# Editing a minibinder against a cytoplasmic protein

We start with a 79-residue minibinder that rests its third and fourth helices, and the loops following them, against our target, a cytoplasmic protein.

Here is the target: MQTFLPDPDFRRSALLLDRRRLGKQRVEALQVLRGLTVPGYGWRRHPAVRMWTGYEEALVRYGLEICRVWREQGHQDSCAASLVADFAAAHPGPGAHVRDQPALADAGELPPWLGDEAFHLSHRSALVRKDHDTYADAFPATPDDLPYVWPRSDRERDDVPAPR

And here is the starting design: MTKKEIVKKMVNKVEEKILNGEKVDLREVAKELGFSDMLADSFEAISIYTDDGELEVFDSLEDFLEFFIDDDDEDLYIN

This is the structural model for those sequences.
């Protein structure tokens, strides 16, 4: 279970994935979203799910970029519709609109771990390890033996804003 | 039950349906075998009949299922 992010830009990350990984990443994004939004979904404690806590809109935008690149490569996709439907069910009303990544950045609604070099390097390392022939040229001089960095969300605990 | 056993059960059920001329939906196969929604969700909107789909780049249905079904917490696949 992983949301592969070799790059902090969601679209660039999608473009770096091979066809097998890209195809699966669509359903993985949906499973991570269900881990956040569906009571009793078994993976809710998985670090790949927990790192997106409180950032469901950003996760949906990530998944939508994965699905978009999949379609641009000439494939059919229905996971995008499922992502939007699940997000809308969890966030009813006008807030069901899913902003693009620049708009999320401007709003302070991207996870704080996005752009951390150690995090993104650990994902590039994992891709090289999984398929050296495909990823070694895309990620030159990247070690193939780095463990995943599992960041925490700053929204995992309901922090109360300091009184002002 | 291990992931290998889950994959084998799914392969056998799919092959049975094909021999009987039945249309195959991997989500429904998982549900018919009594597996959880988490396993069924691995196959959201996936069809084995498209020649440009997800299955095309795998050597077999077994290799496809091994790739799409995660190893994490296999007990969560059993109801």
């Amino acid at each position: 279970m992983q949301t592969f992010l070799p790059d902090p830009d969601f679209r660039r990350s999608a473009l770096l994935l091979d066809r097998r990984r890209l195809g699966k990443q669509r359903v993985e994004a949906l499973q991570v979203l269900r881990g956040l939004t569906v009571p009793g979904y078994g993976w809710r404690r998985h670090p790949a799910v927990r790192m997106w806590t409180g950032y469901e809109e950003a996760l949906v935008r990530y998944g939508l970029e994965i699905c978009r690149v999949w379609r641009e490569q000439g494939h059919q996709d229905s996971c995008a519709a499922s992502l939007v439907a699940d997000f809308a069910a969890a966030h009813p009303g006008p807030g069901a609109h899913v902003r693009d990544q620049p708009a999320l950045a401007d709003a302070g609604e991207l996870p704080p771990w996005l752009g951390d070099e150690a995090f993104h390097l650990s994902h590039r390392s994992a891709l090289v390890r999984k398929d050296h022939d495909t990823y070694a040229d895309a990620f030159p001089a990247t070690p193939d033996d780095l463990p995943y960095v599992w960041p925490r969300s700053d929204r995992e605990r309901d922090d109360v804003p300091a009184p002002r | 039950m291990t992931k290998k056993e889950i994959v084998k059960k799914m392969v056998n059920k799919v092959e049975e349906k094909i021999l009987n001329g039945e249309k195959v939906d991997l989500r429904e196969v998982a549900k018919e075998l009594g597996f959880s929604d988490m396993l069924a969700d691995s196959f959201e909107a996936i069809s084995i009949y498209t020649d440009d789909g997800e299955l095309e780049v795998f050597d077999s249905l077994e290799d496809f299922l091994e790739f799409f079904i995660d190893d994490d917490d296999e007990d969560l696949y059993i109801n």

The binder's third helix lies by target Q31, R34 and Y41. The next loop and the fourth helix meet a basic stretch of the target, including R19, R20, K24 and R26, while the binder's acidic tail reaches target M1 and H46. Every structure and outcome we will discuss is computed, with nothing measured at the bench.

## Round 1: D41V

We begin in the third helix with D41V, which is predicted to bind more weakly. The aspartate forms a salt bridge with target R34 and a hydrogen bond with target Y41. Valine touches target Y41 and W43 but makes neither bond, so nonpolar contact seems a poor substitute here.

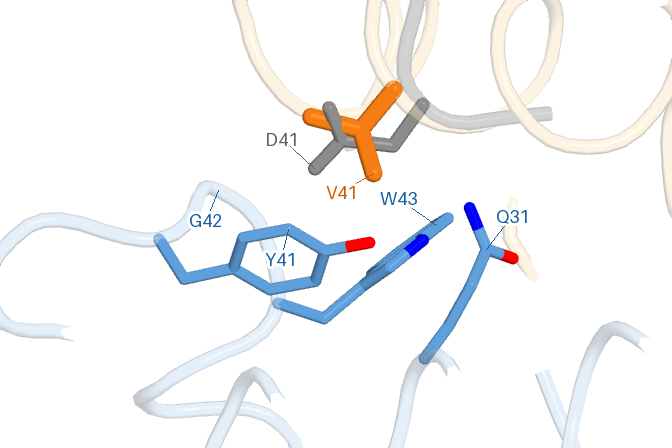
D41V near target Q31, Y41 and W43, with the old binder overlaid on the new pose, the old side chain gray, the new one orange and target residues blue. Each close-up shows one of several predicted models, with close polar atoms joined by dashes; a bond that most other predictions lack is treated as absent in the text.

## Round 2: F67V

In the fourth helix, F67V also weakens predicted binding. Phenylalanine lies against target R20, R21 and K24, whose long side chains offer nonpolar surface. Valine keeps the backbone hydrogen bond to K24 but rests only on R20, probably for lack of reach.

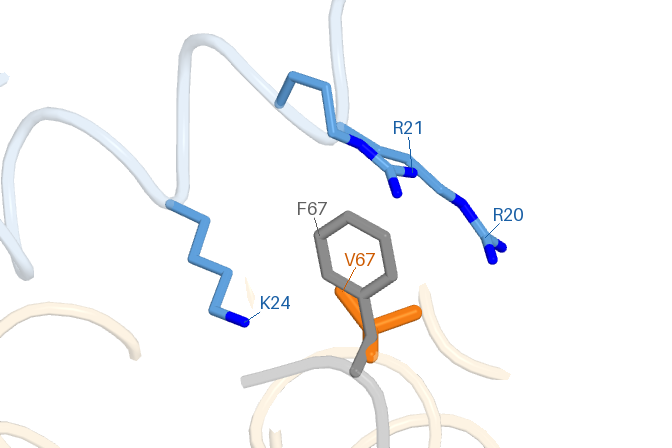
F67V beside target R20, R21 and K24.

## Round 3: D72Y

Out in the tail, D72Y is predicted to bind far more weakly. Aspartate hydrogen-bonds to target H46 and the backbone of target M1. Tyrosine leans on target W43 instead and the pose shifts, suggesting that those polar links help position the binder.

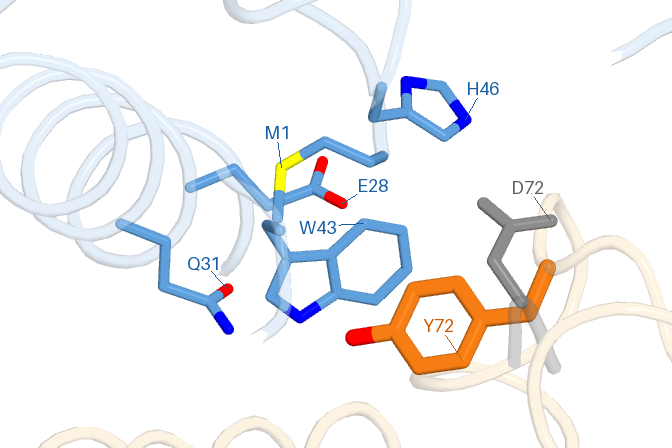
D72Y with target M1, W43 and H46.

## Round 4: E56K and F67M

Now we pair E56K, in the loop after the third helix, with F67M, and predicted binding is far weaker. Originally, binder E56 forms a salt bridge with target R19, which lysine might repel. But the new pose is too uncertain to read, and this round cannot separate the two edits.

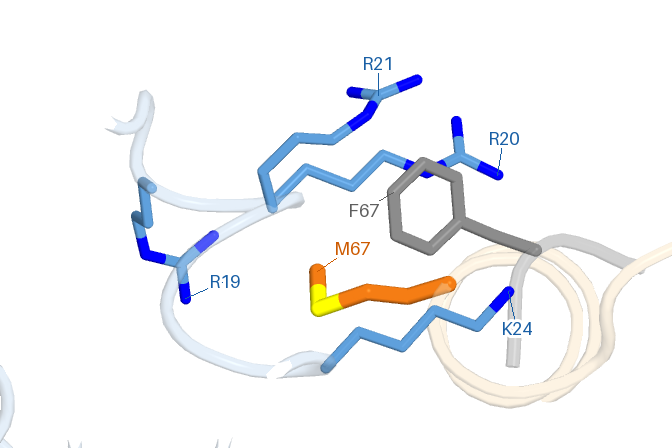
F67M, one edit of the pair, near target R19, R20, R21 and K24.

## Round 5: F68I

With F68I, in the fourth helix, the design is expected to bind much more weakly. The ring covers target G23, K24 and V27, whereas isoleucine offers only a backbone hydrogen bond to K24. Glycine leaves a shallow spot on a helix, which a broad ring may fill better.

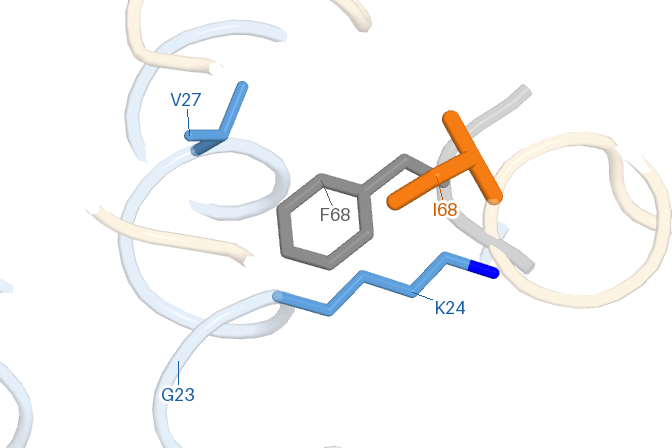
F68I facing target G23, K24 and V27.

## Round 6: D72F

Back in the tail, D72F is predicted to bind more weakly. Like tyrosine, phenylalanine trades hydrogen bonds to target M1 and H46 for contact with target W43, and the binder moves. Neither ring appears to make up for the aspartate.

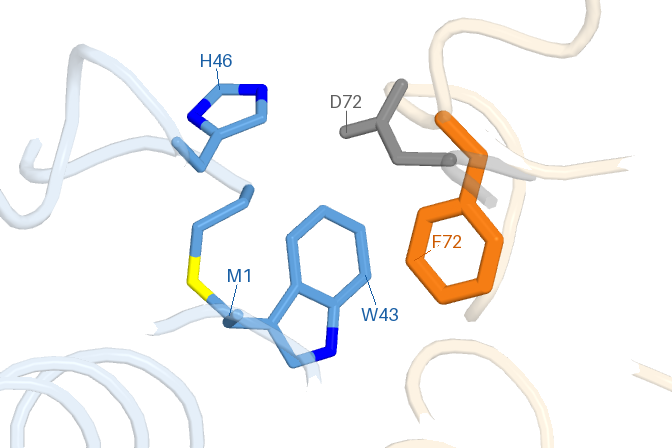
D72F among target M1, W43 and H46.

## Round 7: F58Y

F58Y, in the loop before the fourth helix, is predicted to bind more tightly, and we carry it forward in the best design so far. Both rings lie against target R20. Tyrosine's hydroxyl may suit that polar neighbourhood, but the contacts themselves do not explain the gain.

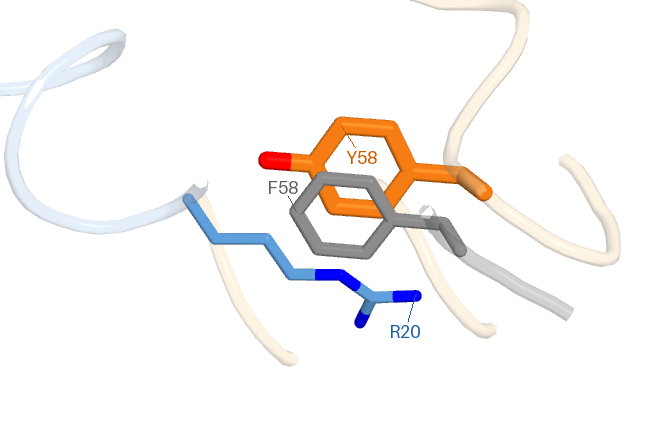
F58Y next to target R20.

## Round 8: F67M

Taken alone, F67M makes predicted binding far weaker. Methionine keeps the ring's contacts with target R20, R21 and K24. Nearby, binder V57 loses its backbone hydrogen bond to R20, though that hardly explains so large a drop.

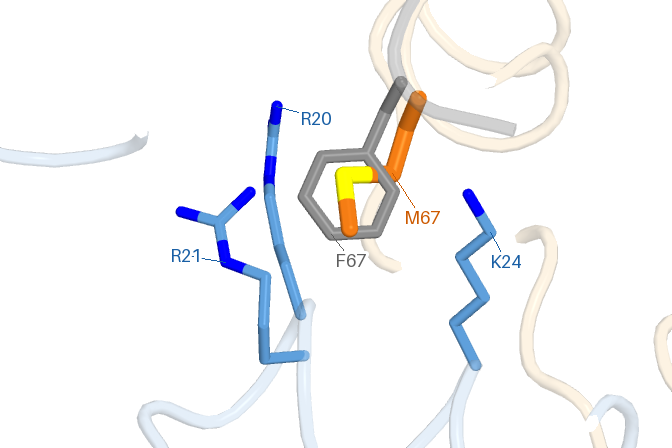
F67M against target R20, R21 and K24.

## Round 9: E54W

E54W, just after the third helix, leaves predicted binding about the same, and we keep the glutamate. It touches target G23 and W70 and forms a salt bridge with target R26, while tryptophan finds no stable partner. New contacts, such as binder V57 with target W70, may compensate.

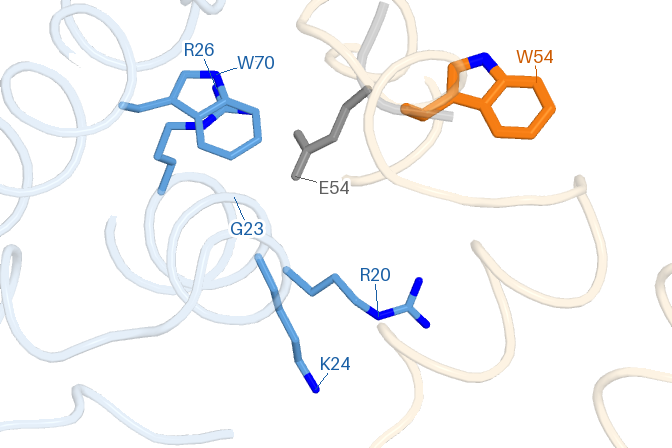
E54W near target G23, R26 and W70.

## Round 10: A45V

In the third helix, A45V is predicted to bind more tightly, so it joins F58Y in the best design so far. Alanine only grazes target V27, but valine settles against both V27 and Q31. Its two extra carbons plausibly fill spare room between the helices.

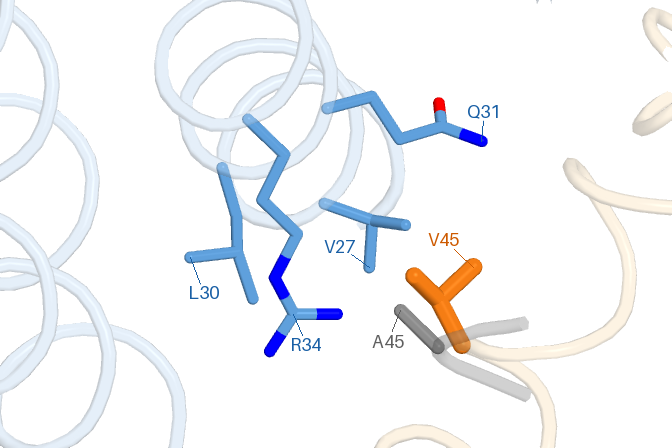
A45V facing target V27, L30, Q31 and R34.

## Round 11: D73K

Reversing a tail charge with D73K gives much weaker predicted binding. In the best design so far, it is binder D73 that hydrogen-bonds to target H46 and the M1 backbone, while touching target W43. Lysine merely rests against H46, presumably because its charged amine cannot accept hydrogen bonds.

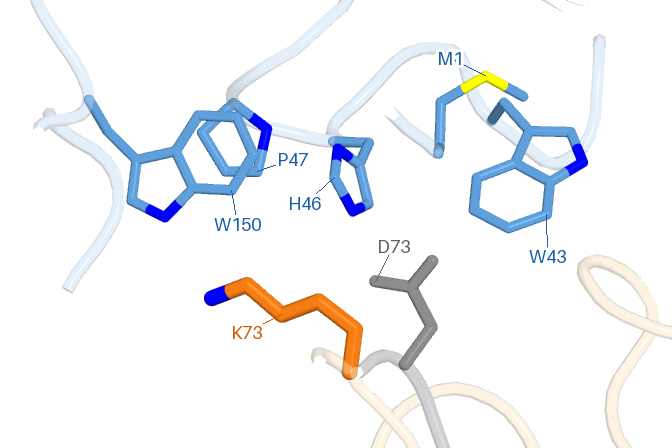
D73K with target M1, W43 and H46.

## Round 12: D52R

At the end of the third helix, D52R is predicted to bind far more weakly. By now the aspartate nestles against target Q76, D77 and S78, hydrogen-bonding to the backbone and side chain of S78 and forming a salt bridge with target R26. Arginine just touches S78, and both its bulk and its charge probably count against it.

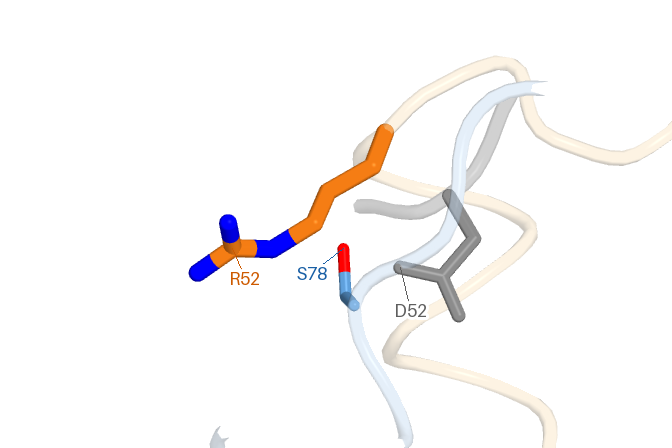
D52R beside target S78, with the old binder overlaid on the new pose.

## Round 13: D52V

At the same position, D52V weakens predicted binding, though less severely. Valine only brushes target Q76 and S78, with none of the aspartate's polar bonds. We can infer that losing this network is costly even without adding a positive charge.

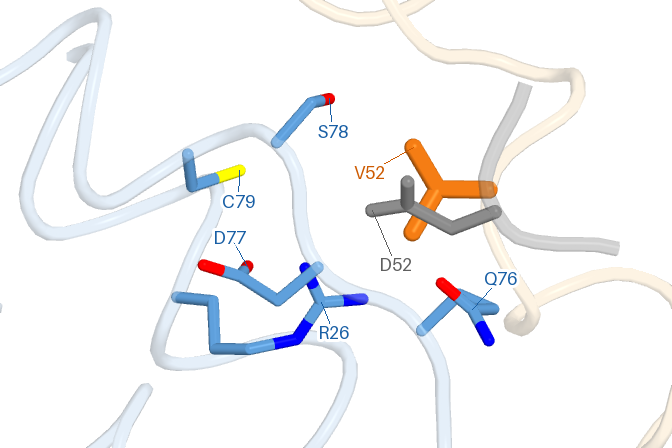
D52V near target R26, Q76, D77 and S78.

## Round 14: D72T

We return to the tail with D72T, which is expected to bind far more weakly. In the best design so far, this aspartate has different partners, making a salt bridge with target K130 and a hydrogen bond with target Y148. Threonine bonds to target K24 instead. Together with the two rings tried here, this suggests that the negative charge matters.

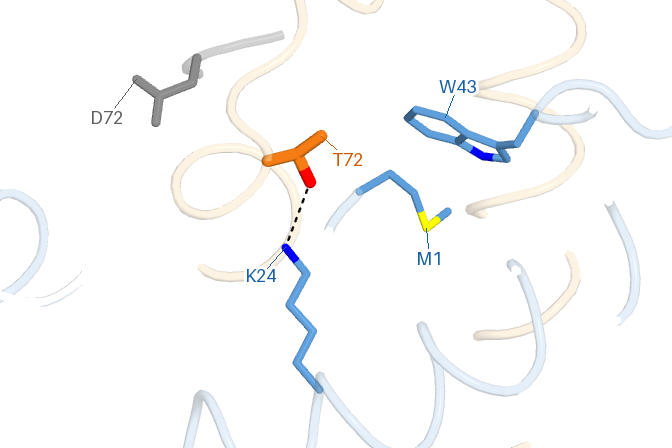
D72T with target M1, K24 and W43, the old binder overlaid on the new pose.

## Round 15: Y58F

Y58F undoes our earlier loop edit, and the design is predicted to bind more weakly. Either ring again contacts target R20, though binder E44 loses some contact with target Y41. The comparison favors the hydroxyl in both directions, for reasons that remain unclear.

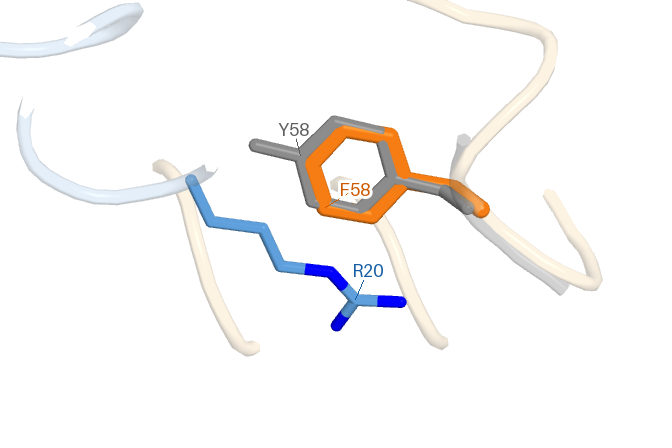
Y58F next to target R20.

## Round 16: V57L and F67M

Together, V57L in the loop and F67M in the fourth helix are predicted to bind more tightly, and both enter the best design so far. Binder V57 touches target R19 and makes a backbone hydrogen bond to target R20, whereas the longer leucine reaches target W70. Methionine retains phenylalanine's contacts.

Remember that F67M alone was strongly unfavorable. The leucine may change how it fits, but A45V has also arrived since then, and we have not seen V57L alone, so neither edit gets individual credit.

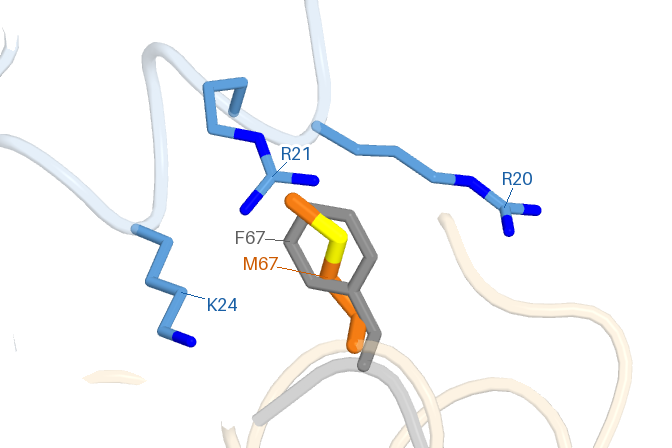
F67M, one edit of the pair, beside target R20, R21 and K24.

## Round 17: E54K

In the same loop as position 57, E54K makes predicted binding far weaker. Lysine still touches target W70 but loses the salt bridge with target R26, and binder L57 comes away from W70. Since tryptophan gave up that bridge at little cost, repulsion from R26 is the likelier explanation.

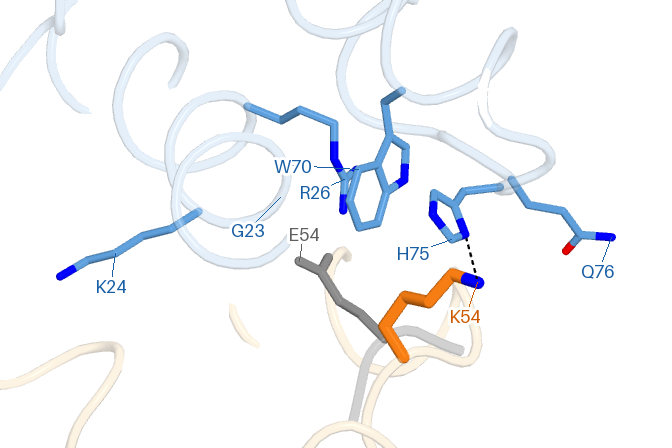
E54K among target G23, K24, R26 and W70.

## The resulting design

The best design overall comes from round 16 and carries A45V, V57L, F58Y and F67M. It is predicted to bind far more tightly than the start, with a confidently modelled interface.

Its sequence is: MTKKEIVKKMVNKVEEKILNGEKVDLREVAKELGFSDMLADSFEVISIYTDDGELELYDSLEDFLEMFIDDDDEDLYIN

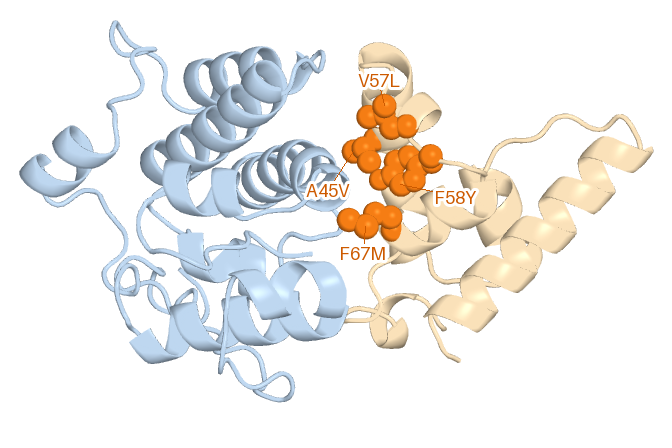
The whole final complex, with the target pale blue, the binder pale orange and side chains that differ from the start as orange spheres.

## What this target wants from a binder

So what do the predictions favor? First, well-placed acids: binder D52 by target R26 and S78, binder D72 by target K130 and Y148, and binder D73 by target M1 and H46. Aspartate is also preferred to valine at binder position 41, at least in the starting design.

Second, they favor side chains large enough to reach the target's helices: binder V45 against target V27 and Q31, binder Y58 against target R20, and phenylalanine over isoleucine at binder position 68. Binder L57 on target W70 and binder M67 across target R20, R21 and K24 are supported only as a pair.

What they tell us to avoid is positive charge at binder positions 52, 54 and 73, neutral replacements for binder D52 or D72, and swapping binder F67 for valine or methionine on its own.